Student: What surface of the target, a plasmid stabilization protein from Flavobacteriaceae, does this nanobody cover?

Tutor: A mostly helical patch with a bit of strand, where hydrophobic and acidic side chains mingle. Every structure and binding outcome we discuss is computed, not measured.

Student: Here is the target: MKVVWTQKAESSFVGIVEYLEVMWDVNIAVRFVDNVDQTIASIRKNPEMFKISDYDRVSRAAFITKHTTMFYRVLEDIIEIELFWGNFDDPAKMESFFKS

And the starting nanobody, numbered sequentially rather than by an antibody scheme: EVQLVESGGGLVQPGGSLRLSCAASGRTFILYSFGWFRQAPGKGRELVASIKALGGSTYYPDSVEGRFTISRDNAKRMVYLQMNSLRAEDTAVYYCAAVRSLSGGDDYDYWGQGTQVTVSS

Predicted starting complex, target first:
Amino acid sequence: MKVVWTQKAESSFVGIVEYLEVMWDVNIAVRFVDNVDQTIASIRKNPEMFKISDYDRVSRAAFITKHTTMFYRVLEDIIEIELFWGNFDDPAKMESFFKS
Amino acid sequence: EVQLVESGGGLVQPGGSLRLSCAASGRTFILYSFGWFRQAPGKGRELVASIKALGGSTYYPDSVEGRFTISRDNAKRMVYLQMNSLRAEDTAVYYCAAVRSLSGGDDYDYWGQGTQVTVSS
């Protein structure tokens, strides 16, 4: 199946990676990206492996890390990455996430 | 923004191997897609390998498929081009190029100064 990203998904992903590298270190950011890659690979094999979210009743919520969720949709022969959401306790952590 | 410095070029006999390195300075290396280009005298610039930021998927034109391998080390901020089974037609200046894009593409915003590869019998 083909994987495509919305602009919101790219912006939120970039925001999380930038946050992790600046506020923690590059190795944390690398692990996050690796987890996203592995999760997308798993979804390509089994597009419906994650539950449909109550948020819009179409998007599925894929757990990336303890603190990060990836929302995606299954559209015919396309997996569309919609948004990355981080559950960070520090308001500064969330600022870059929303600016994009 | 990122600055790129290539190294590893030189003179090699046909059938030989070289490994080019590209050191990238700047923040958020992991968000960049990279390409290796080459340009022989009197010819246009040609993409010979690319690697995406996300997924690490690679692309090679037919002219180098199976002989060249691009790789990246995100922690060390390095991009590599392993060139095997080199031929005289591989003689060119090789450039490392970067774009801040998860999917890459044809447009690269940052370029190194290049490193010469000469394959001579």
């Amino acid at each position: 199946m083909k994987v495509v990203w919305t602009q919101k998904a790219e912006s939120s992903f970039v925001g999380i990676v930038e946050y992790l590298e600046v506020m923690w270190d590059v190795n944390i950011a690398v692990r996050f990206v690796d987890n996203v890659d592995q999760t997308i690979a798993s979804i390509r094999k089994n597009p419906e492996m994650f539950k449909i979210s109550d948020y819009d009743r179409v998007s599925r919520a894929a757990f990336i890390t303890k603190h990060t969720t990836m929302f995606y949709r299954v559209l015919e022969d396309i997996i569309e990455i919609e948004l990355f959401w981080g559950n960070f306790d520090d308001p500064a952590k969330m600022e870059s996430f929303f600016k994009s | 923004e990122v600055q790129l410095v290539e190294s590893g070029g030189g003179l090699v006999q046909p059938g030989g191997s070289l490994r080019l390195s590209c050191a990238a300075s700047g923040r958020t290396f992991i968000l960049y897609s990279f390409g290796w280009f080459r340009q022989a005298p009197g010819k246009g610039r040609e993409l010979v390998a690319s690697i995406k930021a996300l997924g690490g998927s690679t692309y090679y034109p037919d002219s180098v498929e199976g002989r060249f391998t691009i790789s990246r080390d995100n922690a060390k901020r390095m991009v590599y081009l392993q060139m095997n089974s080199l031929r005289a037609e591989d003689t060119a200046v090789y450039y490392c190029a970067a774009v801040r894009s998860l999917s890459g593409g044809d447009d690269y915003d940052y370029w190194g100064q290049g490193t010469q590869v000469t394959v001579s019998s």

Each trial mutates the parent sequence, the best design so far. The first changes I to K at position 30 and L to K at position 31, in CDR1. The isoleucine touches target V17, A29, V30 and V33, and the leucine F13, V14 and V17.

Tutor: The pair comes out far behind in the prediction, with no reliable binding arrangement. Charged side chains probably suit this greasy stretch poorly, though we cannot apportion the blame.

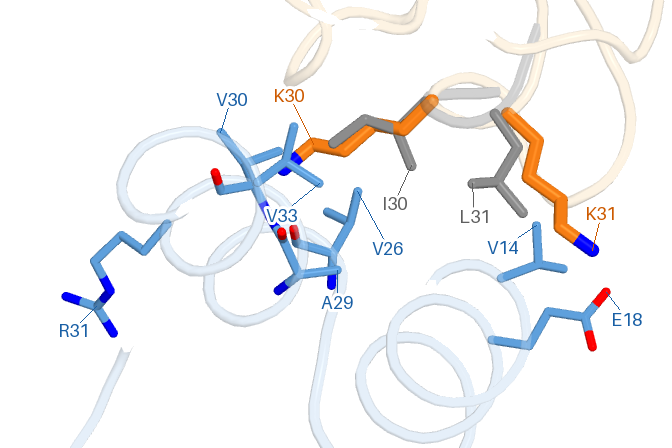
Binder mutations I30K and L31K near target V14, A29, V30 and V33, with old side chains gray, new ones orange and target residues blue. In every panel, a dashed line is a polar contact in that particular model; the text goes by what most predictions agree on, which may be fewer bonds.

Student: What about I to F at position 30, against those same valines and alanine?

Tutor: It comes out behind, and its predicted placement is uncertain. Phenylalanine is still hydrophobic, so its bulk or shape may be the trouble.

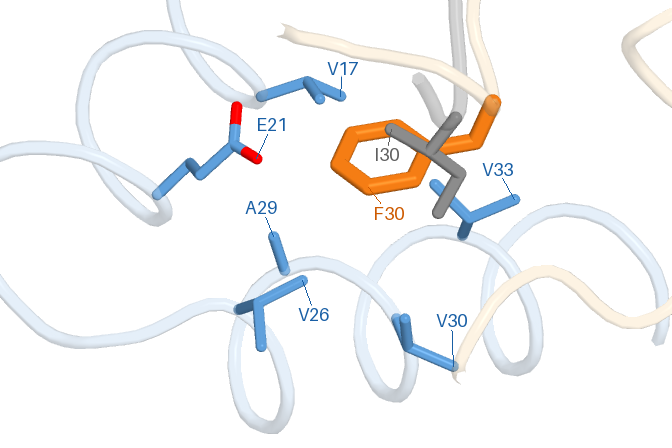
Binder I30F near target V17, A29, V30 and V33.

Student: In CDR3, L102 lies against target W5, E10 and F13. Suppose we change L to H at position 102?

Tutor: The prediction puts it behind, without a dependable pose. A polar ring may be a poorer partner than leucine for those aromatic residues.

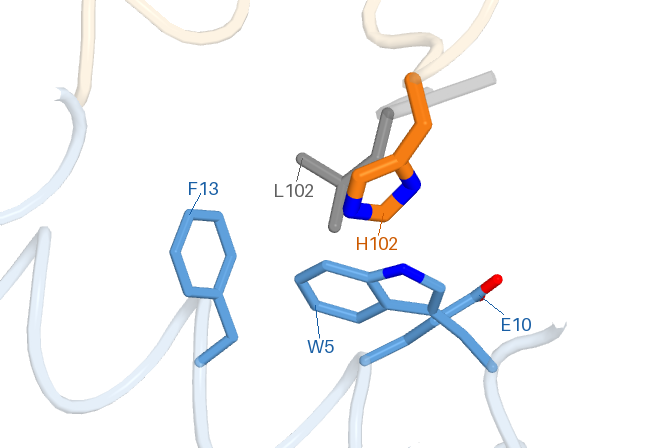
Binder L102H near target W5, E10 and F13.

Student: And L to R at position 102, with the same neighbors?

Tutor: Also behind, and again no pose is trustworthy. Arginine could in principle pair with target E10, but losing hydrophobic contact likely matters more.

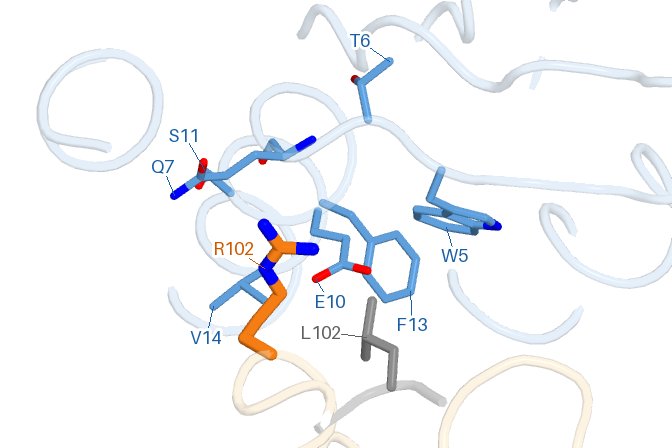
Binder L102R near target W5, E10 and F13.

Student: Next are I to V at position 30, on its hydrophobic patch, and G to S at position 105, a CDR3 residue with no steady target contact.

Tutor: This comes out ahead in the prediction and becomes the parent sequence. The valine touches target V30 and V33, and binder framework residue N74 now reaches target V30. The serine makes no lasting contact. A smaller side chain at 30 may let the binder settle closer, but neither mutation is tested alone.

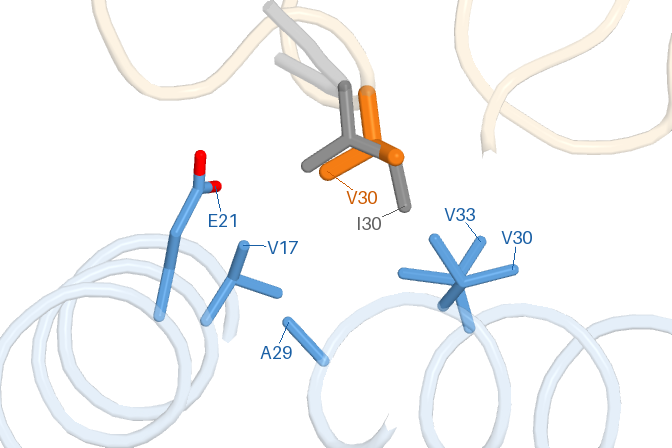
Binder I30V near target V17, A29, V30 and V33.

Student: Now T to K at position 28, in CDR1, and G to Y at position 55, in CDR2. The threonine touches target E18 and its backbone hydrogen-bonds to E21; the glycine's backbone bonds to target D37.

Tutor: Together they fall behind. The lysine forms a salt bridge with target E18 and the tyrosine meets V3 and I40, but both backbone bonds vanish, which may outweigh those gains.

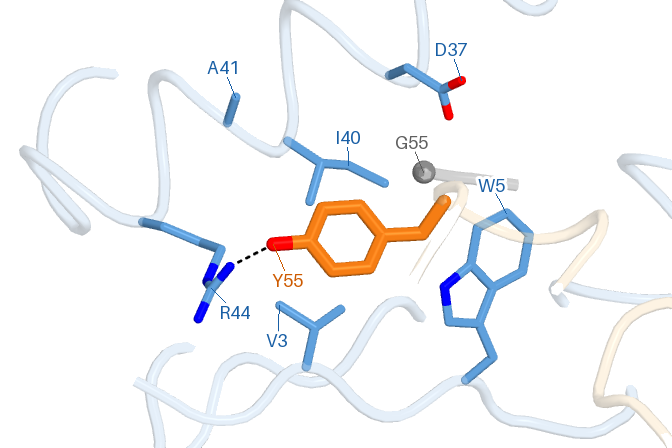
Binder G55Y near target V3, D37 and I40.

Student: L54 in CDR2 rests on target W5 and F13. What does L to D at position 54 do?

Tutor: It lands far behind, and the model cannot place it with confidence. In this pose, aspartate would presumably bury a charge against aromatic rings.

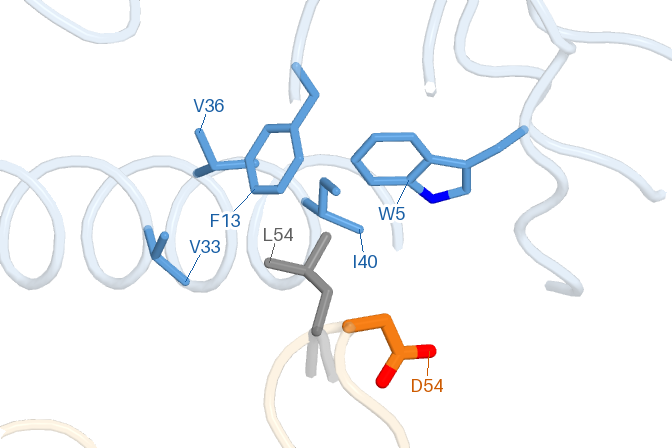
Binder L54D near target W5 and F13.

Student: Take T to D at position 28, beside target E18 and E21, with L to F at position 102, against target W5, E10 and F13.

Tutor: The combination comes out behind. Phenylalanine keeps leucine's partners and adds target V14. Aspartate retains the backbone bond but brings negative charge close to both glutamates. That repulsion is a plausible cause, though the effects are not separated.

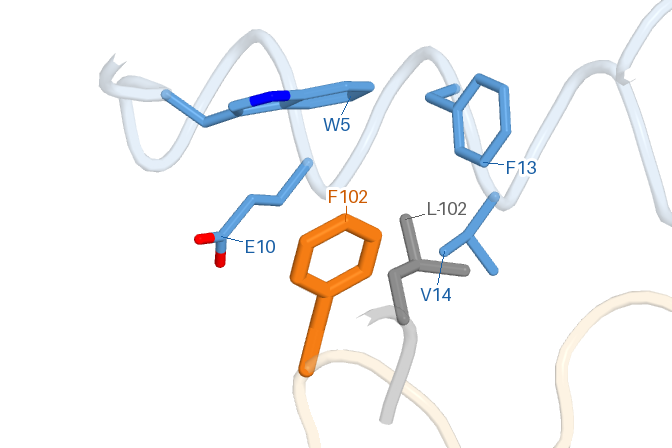
Binder L102F near target W5, E10, F13 and V14.

Student: How does L to H at position 102 fare in the current parent sequence, where leucine still meets target W5, E10 and F13?

Tutor: Far behind this time, with no convincing pose. That again suggests this site prefers a nonpolar side chain.

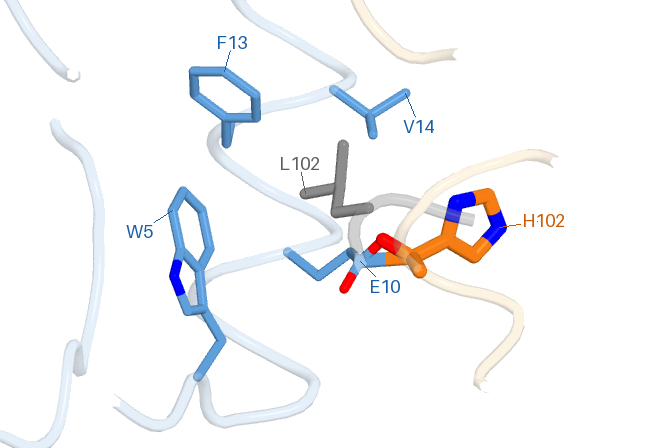
Binder L102H near target W5, E10, F13 and V14.

Student: Consider L to V at position 54 and L to V at position 102. Both leucines touch target W5 and F13, and L102 also E10.

Tutor: The prediction ranks this behind. The valines keep the same partners, and binder S103 gains a hydrogen bond to target E10, so the contacts don't explain the loss. Shorter side chains might fill the space less well.

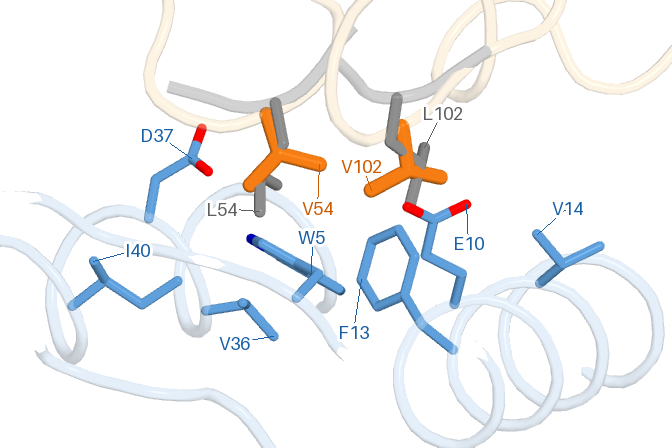
Binder L54V and L102V near target W5, E10 and F13.

Student: Then L to N at position 31 and L to E at position 54? The first leucine touches target F13, V14 and V17, the second W5 and F13.

Tutor: These come out ahead, giving a new parent sequence, and the modelled pose shifts. Binder N31 keeps target F13 and V17, while binder E54 lies against target D37 despite their like charges. In CDR1, R27 gains a salt bridge to target E18, and T28 reaches target V17 but loses its bond to E21. The binder's V30 leaves target V33, and its N74 leaves target V30.

Student: Why would glutamate be tolerated when aspartate was not?

Tutor: Perhaps because the shift takes position 54 away from the aromatic rings, leaving binder L102 against target W5, V36 and D37. Either mutation, or both, could drive that move.

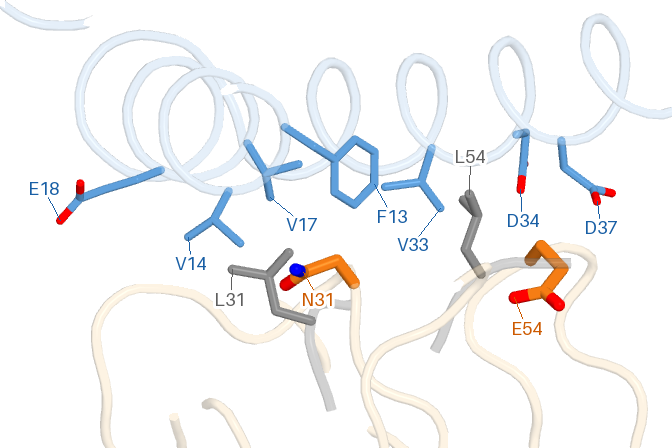
Binder L31N and L54E near target F13, V17 and D37.

Student: Next, R to G at position 27 and L to M at position 102. The arginine pairs with target E18; the leucine has those packing partners plus a backbone bond to target W5.

Tutor: That variant drops far behind, with no reliable pose. Glycine cannot make the salt bridge, a likely cost, but methionine's share is unknown.

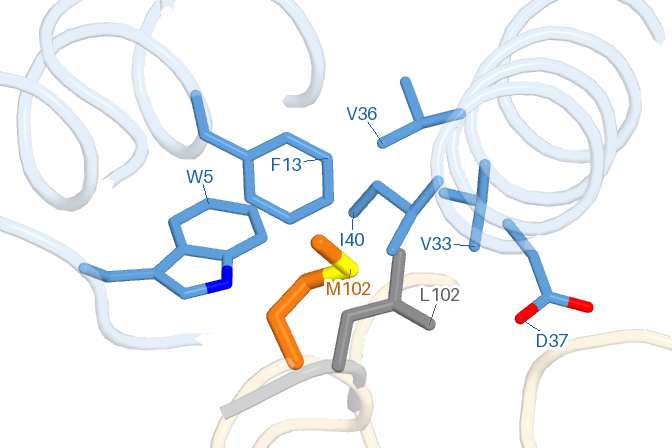
Binder L102M near target W5, F13, V36 and D37.

Student: And L to F at position 102 alone, starting from those contacts with target W5, V36 and D37?

Tutor: It comes out ahead in the prediction and is carried forward. The ring touches target W5, F13, V33, V36, D37 and I40, apparently filling a hydrophobic hollow more fully. Binder V30 gains a backbone bond to target E21, while binder R100 loses its salt bridge to E10. The earlier phenylalanine trial had a different pose and an added aspartate, so context probably matters.

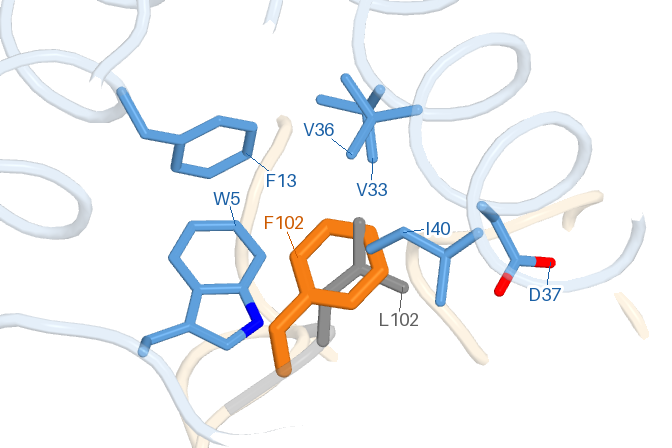
Binder L102F near target W5, F13, V33, V36, D37 and I40.

Student: What of R to Y at position 27, the partner of target E18, with F to L at position 102, in that hollow?

Tutor: The prediction leaves it far behind and its placement unresolved. Leucine undoes the previous gain, and tyrosine has no positive charge for the glutamate, so both may contribute.

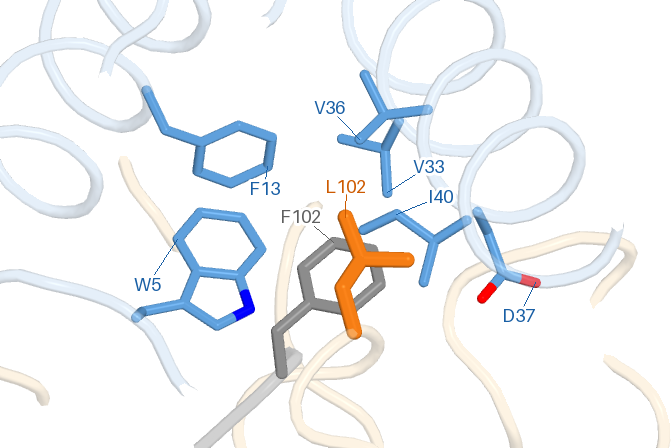
Binder F102L near target W5, F13, V33 and I40.

Student: Now F to M at position 29, in CDR1, whose backbone bonds to target E21, again with F to L at position 102 in the hollow.

Tutor: Far behind as well. Methionine makes no steady contact, and leucine no longer reaches target I40. Binder V30 also loses its backbone bond to target E21, although binder T28 and N31 gain hydrogen bonds. The F29 ring may help hold CDR1 in shape.

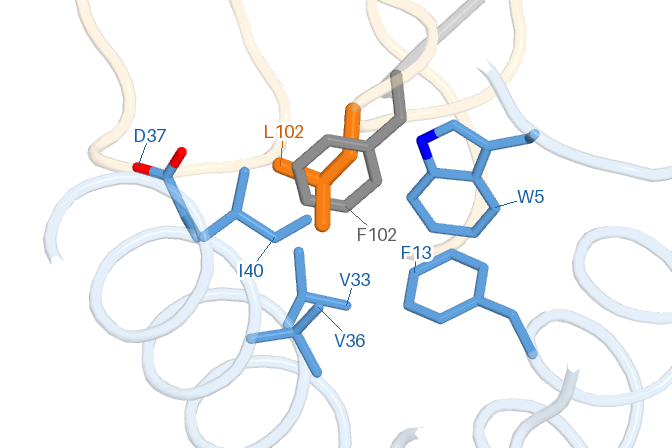
Binder F102L near target W5, F13, V36 and I40.

Student: Suppose F to D at position 29, with that bond to target E21, joins A to L at position 53, a CDR2 residue that just grazes target V33 and D34?

Tutor: The parent sequence stays far ahead, and the variant has no dependable pose. Aspartate could unsettle the loop or repel target E21, and leucine could crowd the helix; we cannot tell which.

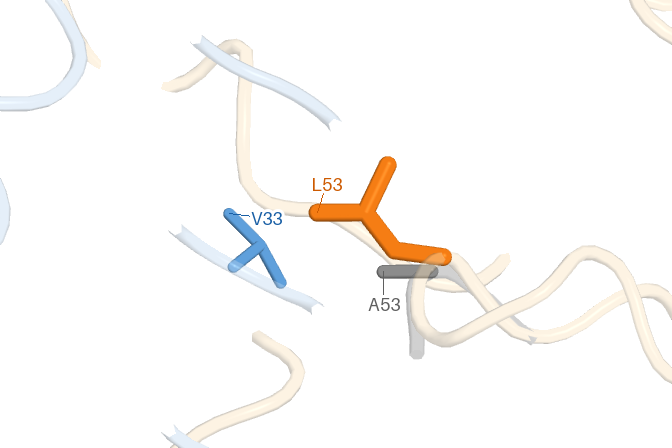
Binder A53L near target V33.

Student: How about R to N at position 27 and G to N at position 55? The arginine pairs with target E18, and the glycine's backbone now bonds to target D34.

Tutor: They come out far behind. Binder N27 only brushes target E18 and V22, and binder N55 only skims D34 and D37. Losing the salt bridge and backbone bond seems to outweigh relief of the repulsion between binder E54 and target D37.

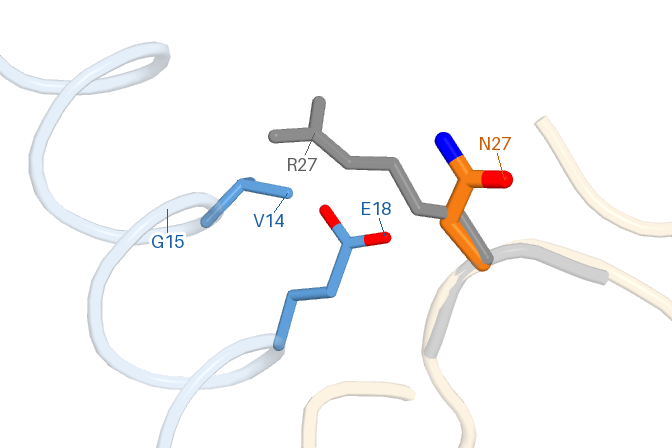
Binder R27N near target V14, G15 and E18.

Student: And G to Y at position 55 alone, where the backbone bonds to target D34?

Tutor: In the prediction it trails far behind. Tyrosine leans on target D37, the backbone bond disappears and the pose shifts, with binder R27 no longer packing against target E18 despite new CDR1 contacts at target V14 and V17. Glycine's small size or flexibility probably lets this loop approach the helix.

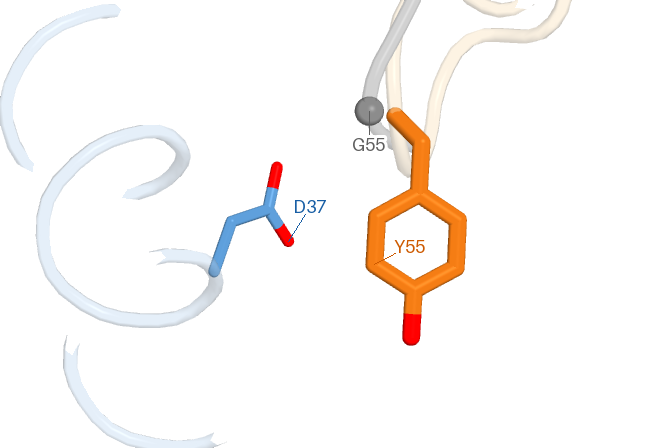
Binder G55Y near target D37.

Student: Which design is best overall, and what does this target want?

Tutor: The best carries I30V, L31N, L54E, L102F and G105S. It comes out far ahead of the start, with a confidently predicted interface: EVQLVESGGGLVQPGGSLRLSCAASGRTFVNYSFGWFRQAPGKGRELVASIKAEGGSTYYPDSVEGRFTISRDNAKRMVYLQMNSLRAEDTAVYYCAAVRSFSGSDDYDYWGQGTQVTVSS

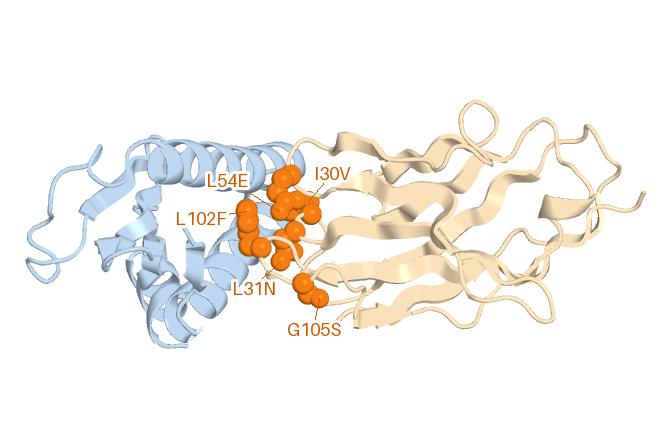
The final complex, with the target pale blue, the binder pale orange and side chains that differ from the start as orange spheres.

In this pose, the predictions favor phenylalanine at binder position 102, filling the hollow around target W5, F13, V33, V36 and I40. They favor positive partners for the glutamates, with binder R27 at target E18 and framework R77 at E21. Binder F29, V30 and G55 supply backbone bonds to target E21 and D34, so keep the ring at 29, a compact hydrophobic residue at 30 and glycine at 55. Binder T28 and N31 cover target V17; N31 and E54 are supported only as a pair, and S105 only alongside V30.

The predictions argue against histidine or arginine at 102, bulk at 30 or 55, and aspartate at 54 in the original pose. From combined mutations, they also caution against lysines at 30 and 31, acids at 28 or 29, and giving up the positive charge at 27.